# Designing an antibody Fv against an Lrp/AsnC family transcriptional regulator from *Salinarimonas soli*

Target sequence: MEGGTARHMDAKDRALIGLLARDARQPVVGLARALGLSRSATQERLRRLEASGVIQGYTVRTRPGSQTLQAWLSITLRPGATCVQLVPAVLACPAVRICHSVAGPVDMMVLAQVGSVEELSALRERFAGLPGVAEVRTAPVLAVHAGA

Starting Fv, with heavy (H:) and light (L:) chains each numbered sequentially: VH: QVQLVQSGAEVKKPGSSVKVSCKASGGTLRNSIVSWVRQAPGQGLEWMGWIYPLLRVENYAQKFQGRVIITADESSNTAYMELNSLKSEDTAVYYCAKSMDLYLDDDDGSGGLPFEIWGQGTMVTVSS VL: DIVLTQTPLSLPVSLGDQASISCRSSQSASPNNIFGVVHWYLQKPGQSPKLLIYKVSNRASGVPDRFSGSGSGTDFTLKISRVEAEDLGVYFCSQLTRYFRVTFGAGTKLELK

Here is the predicted structure of the unmutated complex.
């Protein structure tokens, strides 16, 4: 019996999540074999991780549609403004895929997926026009080597 | 303590528009997300949209996109909701509600937008 | 988008009973903007809704400790340890959804048998 099942993941839980992150469609028998567990023990762990919200869902990776662009937008705030204040405005935009507060001279990094350069320019202008924003810089994604 | 007071009941004809006000006292609306939520007779709550006056940004439920306009006037500390092209199914009580402070530092970053303070509601009746 | 399913829709009780209301969030939406927390409101007859529980388990100011919230992931529960007459009304759950929008459950009417 692994400890911390009520509050913390154990090593087998983390391993299970790692296996699913690589291939969520693996059959349970394969997961169980990799973990050194019975099929039923593996199913119970999976069910628990889903019900508890450690696993919040599953998704697919798809090829982006033709003529879509990805770009990073870095946002720098004026003194007195905070990233938390901007979050509702940034996340309300459908183009936004990632929104992170970061340390350093830039305060917020946003990954956007848009349909055109014109749409990217409009998004930058929208963010630059928000009160408290000092600067928005865009960096179109040239290639994705890992991650997304 | 913040209180929200809404404008009085209205009776409207189909095809017309209504604009409901929501005035805050005991605090400013500037730093809060203000939402509009409606409830048809005998029905549940339906979120319509919000405004964040600090950033001058609004957001609408898909169902109401193009028909609803939510605004705020900081000088009068008042939010407004205008619903156009009224139909009989728009008959409802309309509430304004103020969110809790967005500066909650947790993993979801926003506190999930709970509606801390509600106005008294405004009955809008749409009939011929 | 995210759908909140409340069960039961009607919950008849006697005063002094324990009551339990469930709110289940759908996972089929592509939930980039889901924050995974549920809030609870009580609407008494003829009144505006009032916040009871926010962020799953935090009681709002003035809410008695007989109200408790729990849950995680997709499954959330509101419990009333001992129902009083002032607790009667309709309970709604809510959640932040995609694009920083909000959805409500359909409501659970807590009423006397």
């Amino acid at each position: 019996m692994e400890g911390g099942t009520a509050r913390h993941m154990d090593a087998k839980d983390r391993a299970l999540i790692g296996l699913l992150a690589r291939d969520a469609r693996q059959p349970v028998v394969g997961l169980a074999r990799a973990l050194g567990l019975s099929r039923s023990a593996t199913q119970e762990r999976l069910r628990r991780l889903e019900a508890s919200g450690v696993i919040q869902g599953y998704t697919v990776r798809t090829r982006p549609g033709s003529q879509t662009l990805q770009a990073w937008l870095s946002i720098t705030l004026r003194p007195g403004a905070t990233c938390v204040q901007l979050v509702p405005a940034v996340l309300a935009c459908p183009a936004v895929r990632i929104c992170h507060s970061v340390a350093g001279p830039v305060d917020m990094m946003v990954l956007a997926q848009v349909g055109s350069v014109e749409e990217l320019s409009a998004l930058r202008e929208r963010f630059a026009g928000l009160p408290g924003v000092a600067e928005v810089r865009t960096a179109p994604v040239l290639a994705v080597h890992a991650g997304a | 303590q913040v209180q929200l007071v809404q404008s009085g009941a209205e009776v409207k004809k189909p095809g017309s528009s209504v604009k409901v006000s929501c005035k805050a006292s005991g605090g400013t609306l500037r730093n809060s997300i203000v939402s509009w939520v409606r409830q048809a007779p005998g029905q549940g709550l339906e979120w319509m949209g919000w405004i964040y006056p600090l950033l001058r940004v609004e957001n609408y439920a898909q169902k109401f996109q193009g028909r609803v306009i939510i605004t705020a006037d900081e000088s009068s500390n008042t939010a407004y909701m205008e619903l156009n092209s009224l139909k009989s199914e728009d008959t409802a009580v309309y509430y304004c509600a103020k969110s809790m402070d967005l500066y909650l530092d947790d993993d979801d970053g926003s506190g999930g937008l709970p509606f801390e303070i509600w106005g008294q509601g405004t009955m809008v009746t749409v009939s011929s | 988008d995210i759908v909140l399913t409340q069960t039961p829709l009607s919950l008849p009780v006697s005063l002094g009973d324990q009551a339990s209301i469930s709110c289940r969030s759908s996972q089929s939406a592509s939930p980039n903007n889901i924050f995974g927390v549920v809030h609870w409101y009580l609407q008494k007859p003829g009144q505006s809704p009032k916040l009871l529980i926010y962020k799953v388990s935090n009681r709002a100011s003035g809410v008695p400790d007989r109200f408790s919230g729990s849950g995680s992931g997709t499954d959330f529960t509101l419990k009333i340890s001992r129902v009083e007459a002032e607790d009667l009304g309709v309970y709604f759950c809510s959640q932040l959804t995609r694009y920083f929008r909000v959805t409500f459950g359909a409501g659970t009417k807590l009423e006397l048998k």

Nothing here has been measured: all structures and changes in binding are computed predictions.

## 1. H:Y52W and H:L54F

The variant combining H:Y52W and H:L54F is predicted to weaken binding sharply. In the starting design, these CDR-H2 residues meet a target helix, H:Tyr52 at Pro88 and H:Leu54 at Gln85 (residues without a prefix belong to the target). Both replacements are bulkier and may crowd the helix, but the variant has no reliable pose in which to check this. The starting design remains the current lead.

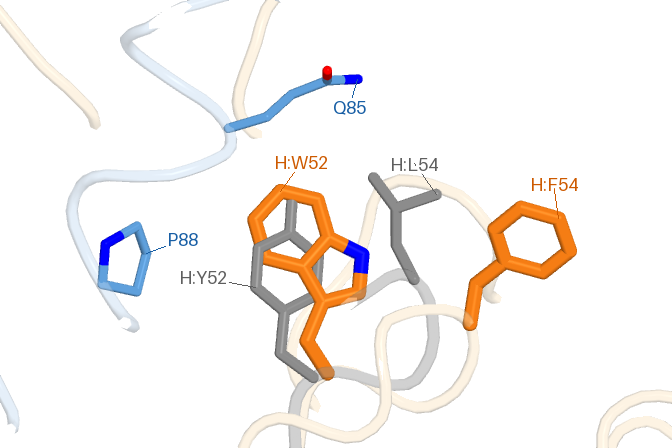
H:Y52W and H:L54F are overlaid on the earlier pose, with old side chains gray, new ones orange, and target Gln85 and Pro88 blue. These views use one predicted model apiece and draw its polar contacts as dashes; only those that persist from model to model count as bonds in the text.

## 2. H:Y52G and H:R56S

With H:Y52G and H:R56S, predicted affinity falls steeply. Glycine removes the ring that covers Pro88, while serine shortens a side chain that only grazes Pro131. The ring seems the greater loss, although the paired mutations and an uncertain pose leave this unproven.

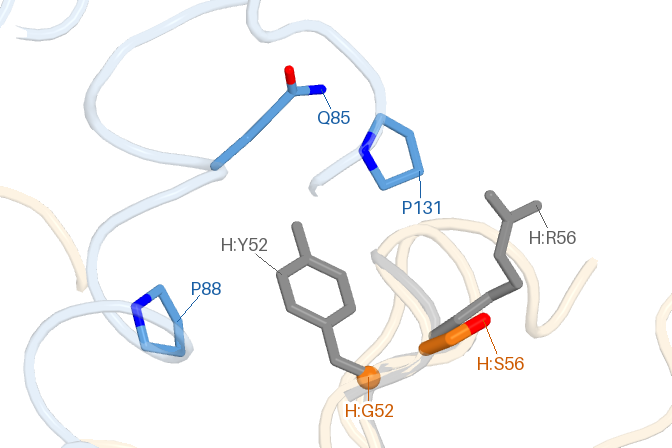
H:Y52G and H:R56S are overlaid on the earlier pose near Gln85, Pro88 and Pro131.

## 3. H:L55M

H:L55M is predicted to strengthen binding greatly. Leucine at this CDR-H2 position packs against Leu86 alone, whereas methionine also reaches Gln85, Ala89 and Leu130. Its unbranched, flexible, nonpolar side chain probably fits this largely hydrophobic patch more closely. Although L:Tyr99 loses contact with Ala92, the variant becomes the current lead.

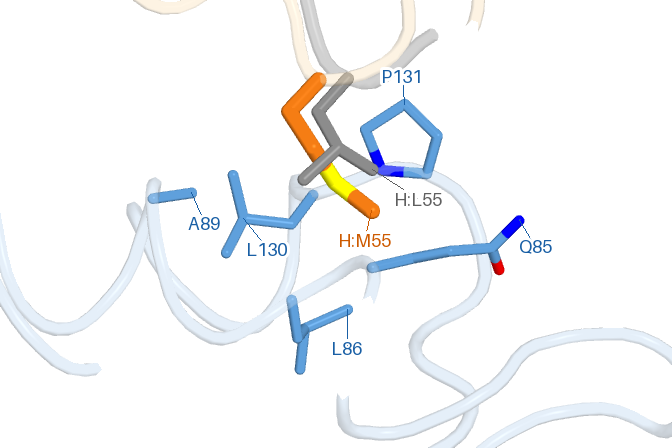
H:L55M is shown with Gln85, Leu86, Ala89, Leu130 and Pro131.

## 4. H:L104K

H:L104K leaves predicted affinity essentially unchanged. Neither leucine nor lysine at this CDR-H3 position makes lasting contact with the target, which may explain why a new charge matters so little. The mutation is not kept.

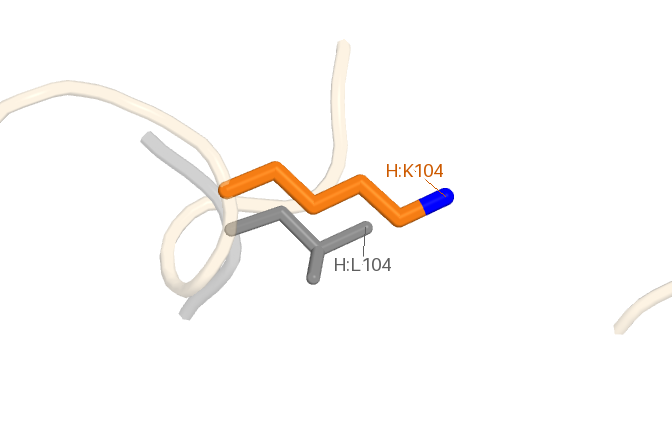
H:L104K is shown with no target residue close enough to draw.

## 5. H:L104K and H:D108P

Pairing H:L104K with H:D108P also has little effect on predicted binding. Proline removes a negative charge and restricts the CDR-H3 backbone, but neither position engages the target steadily before or after. The current lead stands.

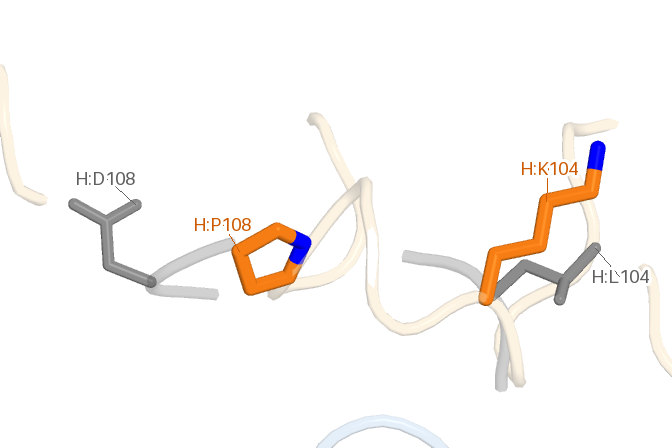
H:L104K and H:D108P are shown with the old binder overlaid on the new pose and no target residue nearby.

## 6. H:Y52F and L:Y99R

Predicted affinity drops markedly with H:Y52F and L:Y99R. In the current lead, H:Tyr52 packs against Gln85 and Pro88 and hydrogen-bonds to the Gln85 backbone. Phenylalanine keeps the packing but lacks the hydroxyl for that bond.

In CDR-L3, arginine preserves the contact with Pro94 and adds hydrogen bonds to the backbones of Pro94 and Val96. H:Asn59 also gains contact with Ala92, and the H:Leu102 backbone bonds to Gln85. New contacts thus need not improve a design. The lost hydroxyl, or the cost of drawing a charged group out of water, may outweigh them.

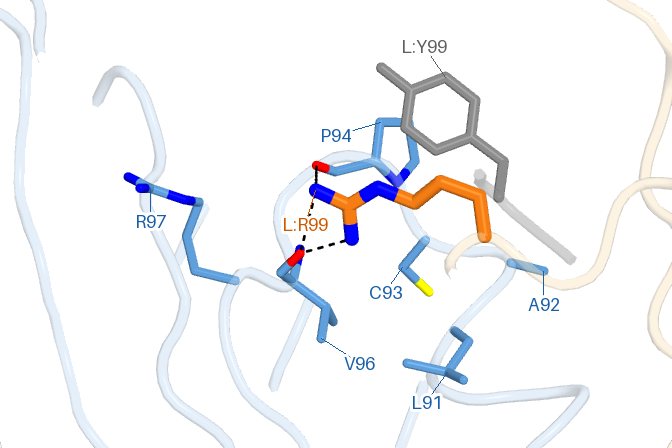
L:Y99R is shown with target residues including Ala92, Pro94 and Val96.

## 7. H:Y52S and H:R56S

H:Y52S with H:R56S is predicted to weaken binding severely, and no dependable pose emerges. Serine retains a hydroxyl at H:52, but is probably too short to reach the Gln85 backbone or cover Pro88 as tyrosine does. Losing the light touch of H:Arg56 on Pro131 may also contribute.

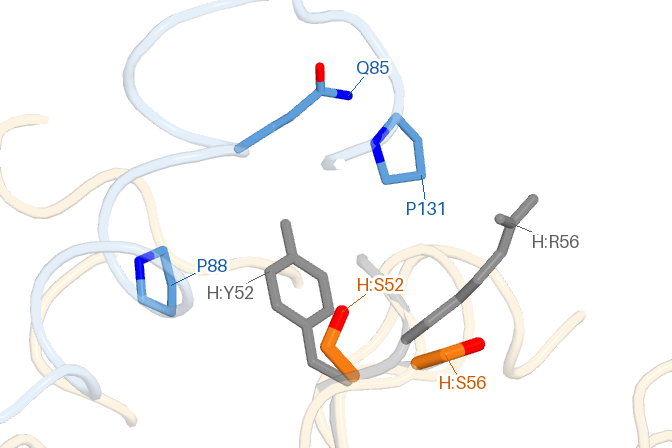
H:Y52S and H:R56S are overlaid on the earlier pose beside Gln85, Pro88 and Pro131.

## 8. H:Y52F and L:S28T

Predicted affinity falls when H:Y52F accompanies L:S28T. Phenylalanine again keeps the ring contacts without the hydrogen bond. In CDR-L1, serine only brushes Gln56 and Gly57, whereas threonine packs against Gln56, and the overall pose shifts. The decline in both H:Y52F variants suggests that the hydroxyl matters, though neither isolates it.

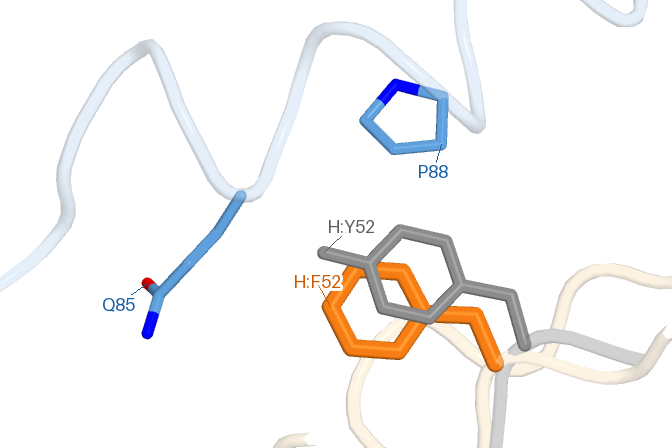
H:Y52F is shown with Gln85 and Pro88.

## 9. H:V57T

The single mutation H:V57T causes a large fall in predicted affinity. H:Val57 in CDR-H2 rests against Ala89. Threonine has nearly the same shape but replaces a methyl with a hydroxyl, which would be costly to bury against alanine without a bonding partner. The pose is too uncertain to confirm this explanation.

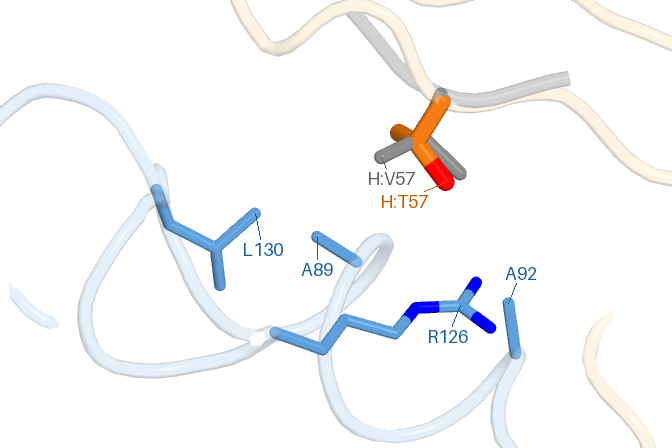
H:V57T is overlaid on the earlier pose near Ala89, Ala92, Arg126 and Leu130.

## 10. H:I33V and H:L102R

Together, H:I33V and H:L102R are predicted to weaken binding greatly. H:Ile33 in CDR-H1 packs against Pro88, and H:Leu102 in CDR-H3 lightly touches Val84 and Pro88. Valine could leave a gap, while arginine brings charge to a nonpolar surface. Either could be responsible, and the variant cannot be docked with confidence.

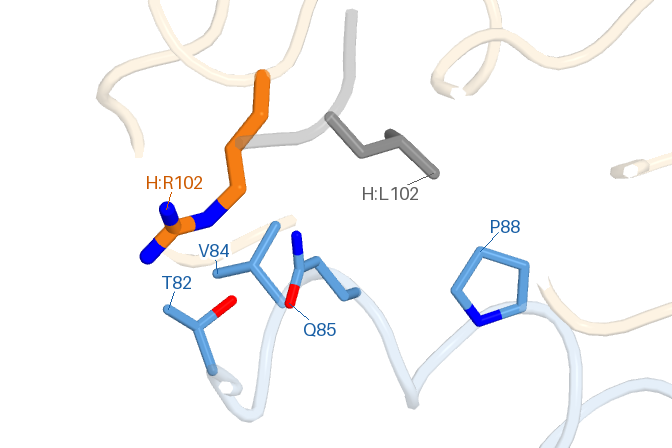
H:L102R is overlaid on the earlier pose near Thr82, Val84, Gln85 and Pro88.

## 11. H:L54A

H:L54A is predicted to weaken binding. Leucine packs against Gln85, but the smaller alanine loses that contact and only skims Pro131. The hydrogen bond from H:Tyr52 to Gln85 disappears too, suggesting that leucine helps hold its neighbor in position.

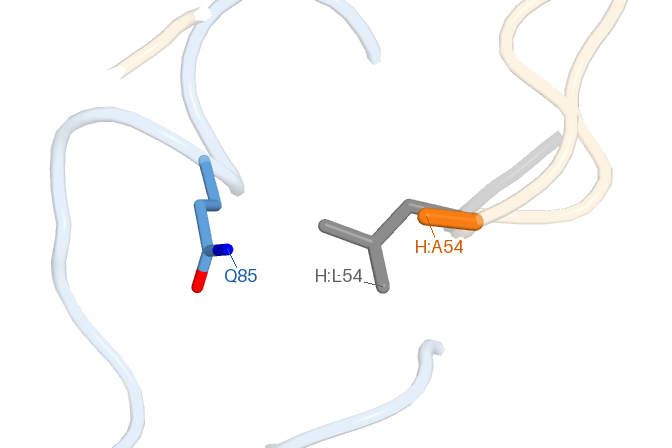
H:L54A is shown with Gln85.

## 12. H:Y52L and L:V56T

For H:Y52L with L:V56T, predicted affinity falls sharply. Leucine still meets Pro88 but gives up both packing and hydrogen bonding with Gln85. H:Met55 loses Ala89; it and H:Arg56 now pack against Pro131, and H:Asn59 against Ala92. Since L:56 in CDR-L2 has no stable target contact in either form, the tyrosine replacement is the likelier cause.

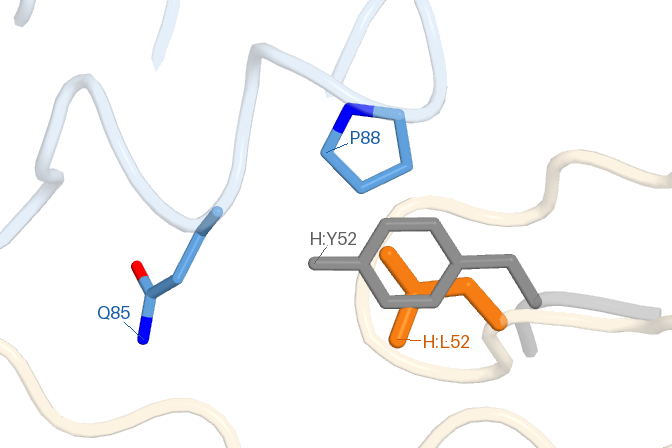
H:Y52L is shown with Gln85 and Pro88.

## 13. H:W50Y and L:Y99F

A large loss of predicted affinity follows H:W50Y with L:Y99F. The broad ring system of H:Trp50 in CDR-H2 spans Pro88 and Ala92, which the smaller tyrosine only grazes. L:Phe99 preserves the packing against Pro94. The pose shifts, H:Tyr52 loses its hydrogen bond, and H:Met55 leaves Ala89. These changes point toward tryptophan as a support for the interface, without excluding a role for L:Y99F.

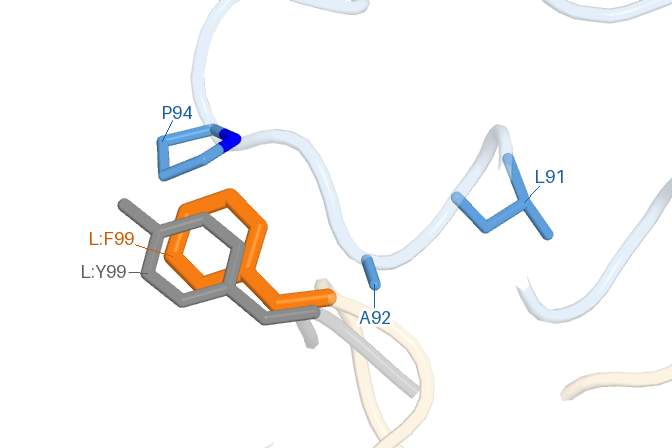
L:Y99F is shown with Leu91, Ala92 and Pro94.

## 14. L:F35H

L:F35H makes no appreciable difference to predicted binding. Phenylalanine in CDR-L1 packs against Leu91, whereas the more polar histidine makes only glancing contact with Gln56. The original contact appears dispensable, but the current lead is retained.

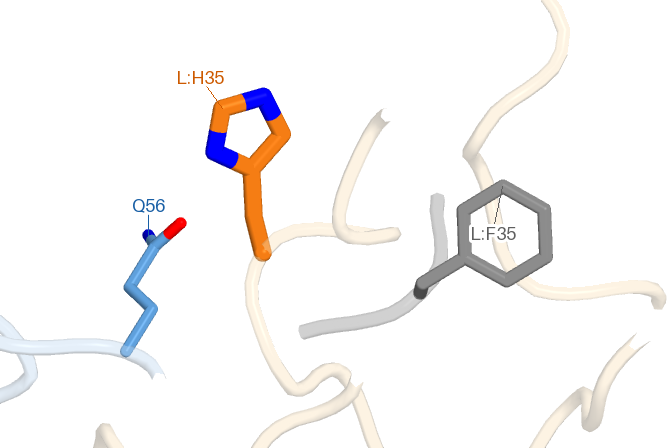
L:F35H is shown near Gln56, with the old binder overlaid on the new pose.

## 15. H:I33W

H:I33W is predicted to weaken binding drastically. Isoleucine shares Pro88 with H:Trp50 and H:Tyr52, so there may be no room for another large ring. Crowding remains an inference, as the variant yields no trustworthy pose.

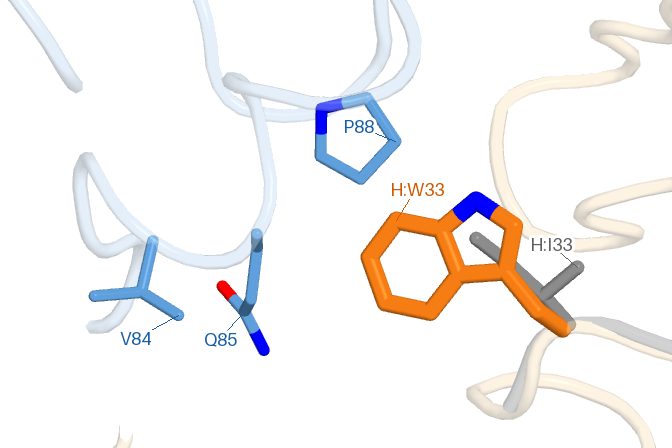
H:I33W is overlaid on the earlier pose beside Val84, Gln85 and Pro88.

## 16. H:M100P and H:G111V

Predicted affinity rises with H:M100P and H:G111V. Neither original CDR-H3 residue touches the target consistently. Proline remains out of contact, and valine just reaches Val84, which hardly explains the gain. Both mutations restrict backbone freedom and might steady the loop, but their contributions cannot be separated. This variant becomes the current lead.

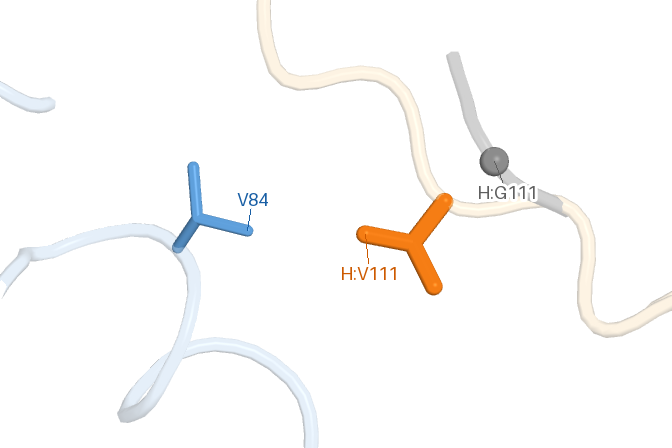
H:G111V is shown with Val84.

## The resulting design

The best design carries H:L55M, H:M100P and H:G111V. It is predicted to bind much more strongly than the starting Fv, with moderate confidence in the modelled interface.

Final sequence: VH: QVQLVQSGAEVKKPGSSVKVSCKASGGTLRNSIVSWVRQAPGQGLEWMGWIYPLMRVENYAQKFQGRVIITADESSNTAYMELNSLKSEDTAVYYCAKSPDLYLDDDDGSVGLPFEIWGQGTMVTVSS VL: DIVLTQTPLSLPVSLGDQASISCRSSQSASPNNIFGVVHWYLQKPGQSPKLLIYKVSNRASGVPDRFSGSGSGTDFTLKISRVEAEDLGVYFCSQLTRYFRVTFGAGTKLELK

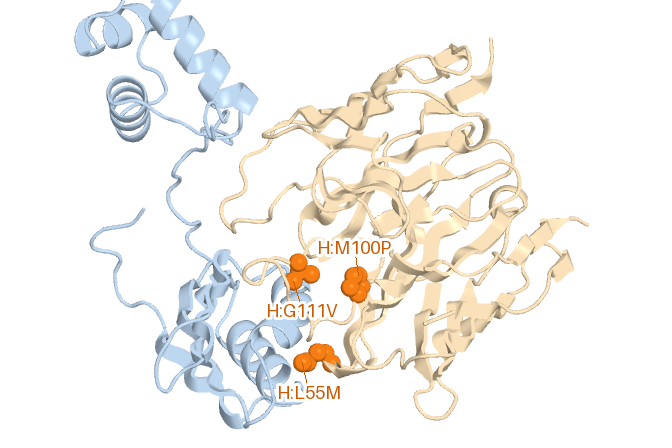
The final complex shows the target in pale blue, the binder in pale orange, and side chains that differ from the start as orange spheres.

## What the predictions favor

The predictions favor close, mostly nonpolar packing along the target helix from Val84 to Ala92. H:Ile33, H:Trp50, H:Tyr52, H:Leu102 and L:Phe100 surround Pro88. On the light chain, L:Tyr99 meets Pro94, L:Ala29 meets Thr59, and framework L:Ser72 hydrogen-bonds to the backbones of Ala51 and Ser52.

Single mutations support a flexible methionine at H:55, leucine over alanine at H:54, nonpolar valine at H:57, and a compact aliphatic side chain at H:33. Paired mutations suggest keeping the large ring of H:Trp50 and both the ring and hydroxyl of H:Tyr52. H:Pro100 and H:Val111 are favored as a pair, while H:104, H:108 and L:35 tolerate the substitutions tried.

Avoid extra bulk or charge around Pro88, a polar group against Ala89, and changes that cost the hydrogen bond to the Gln85 backbone.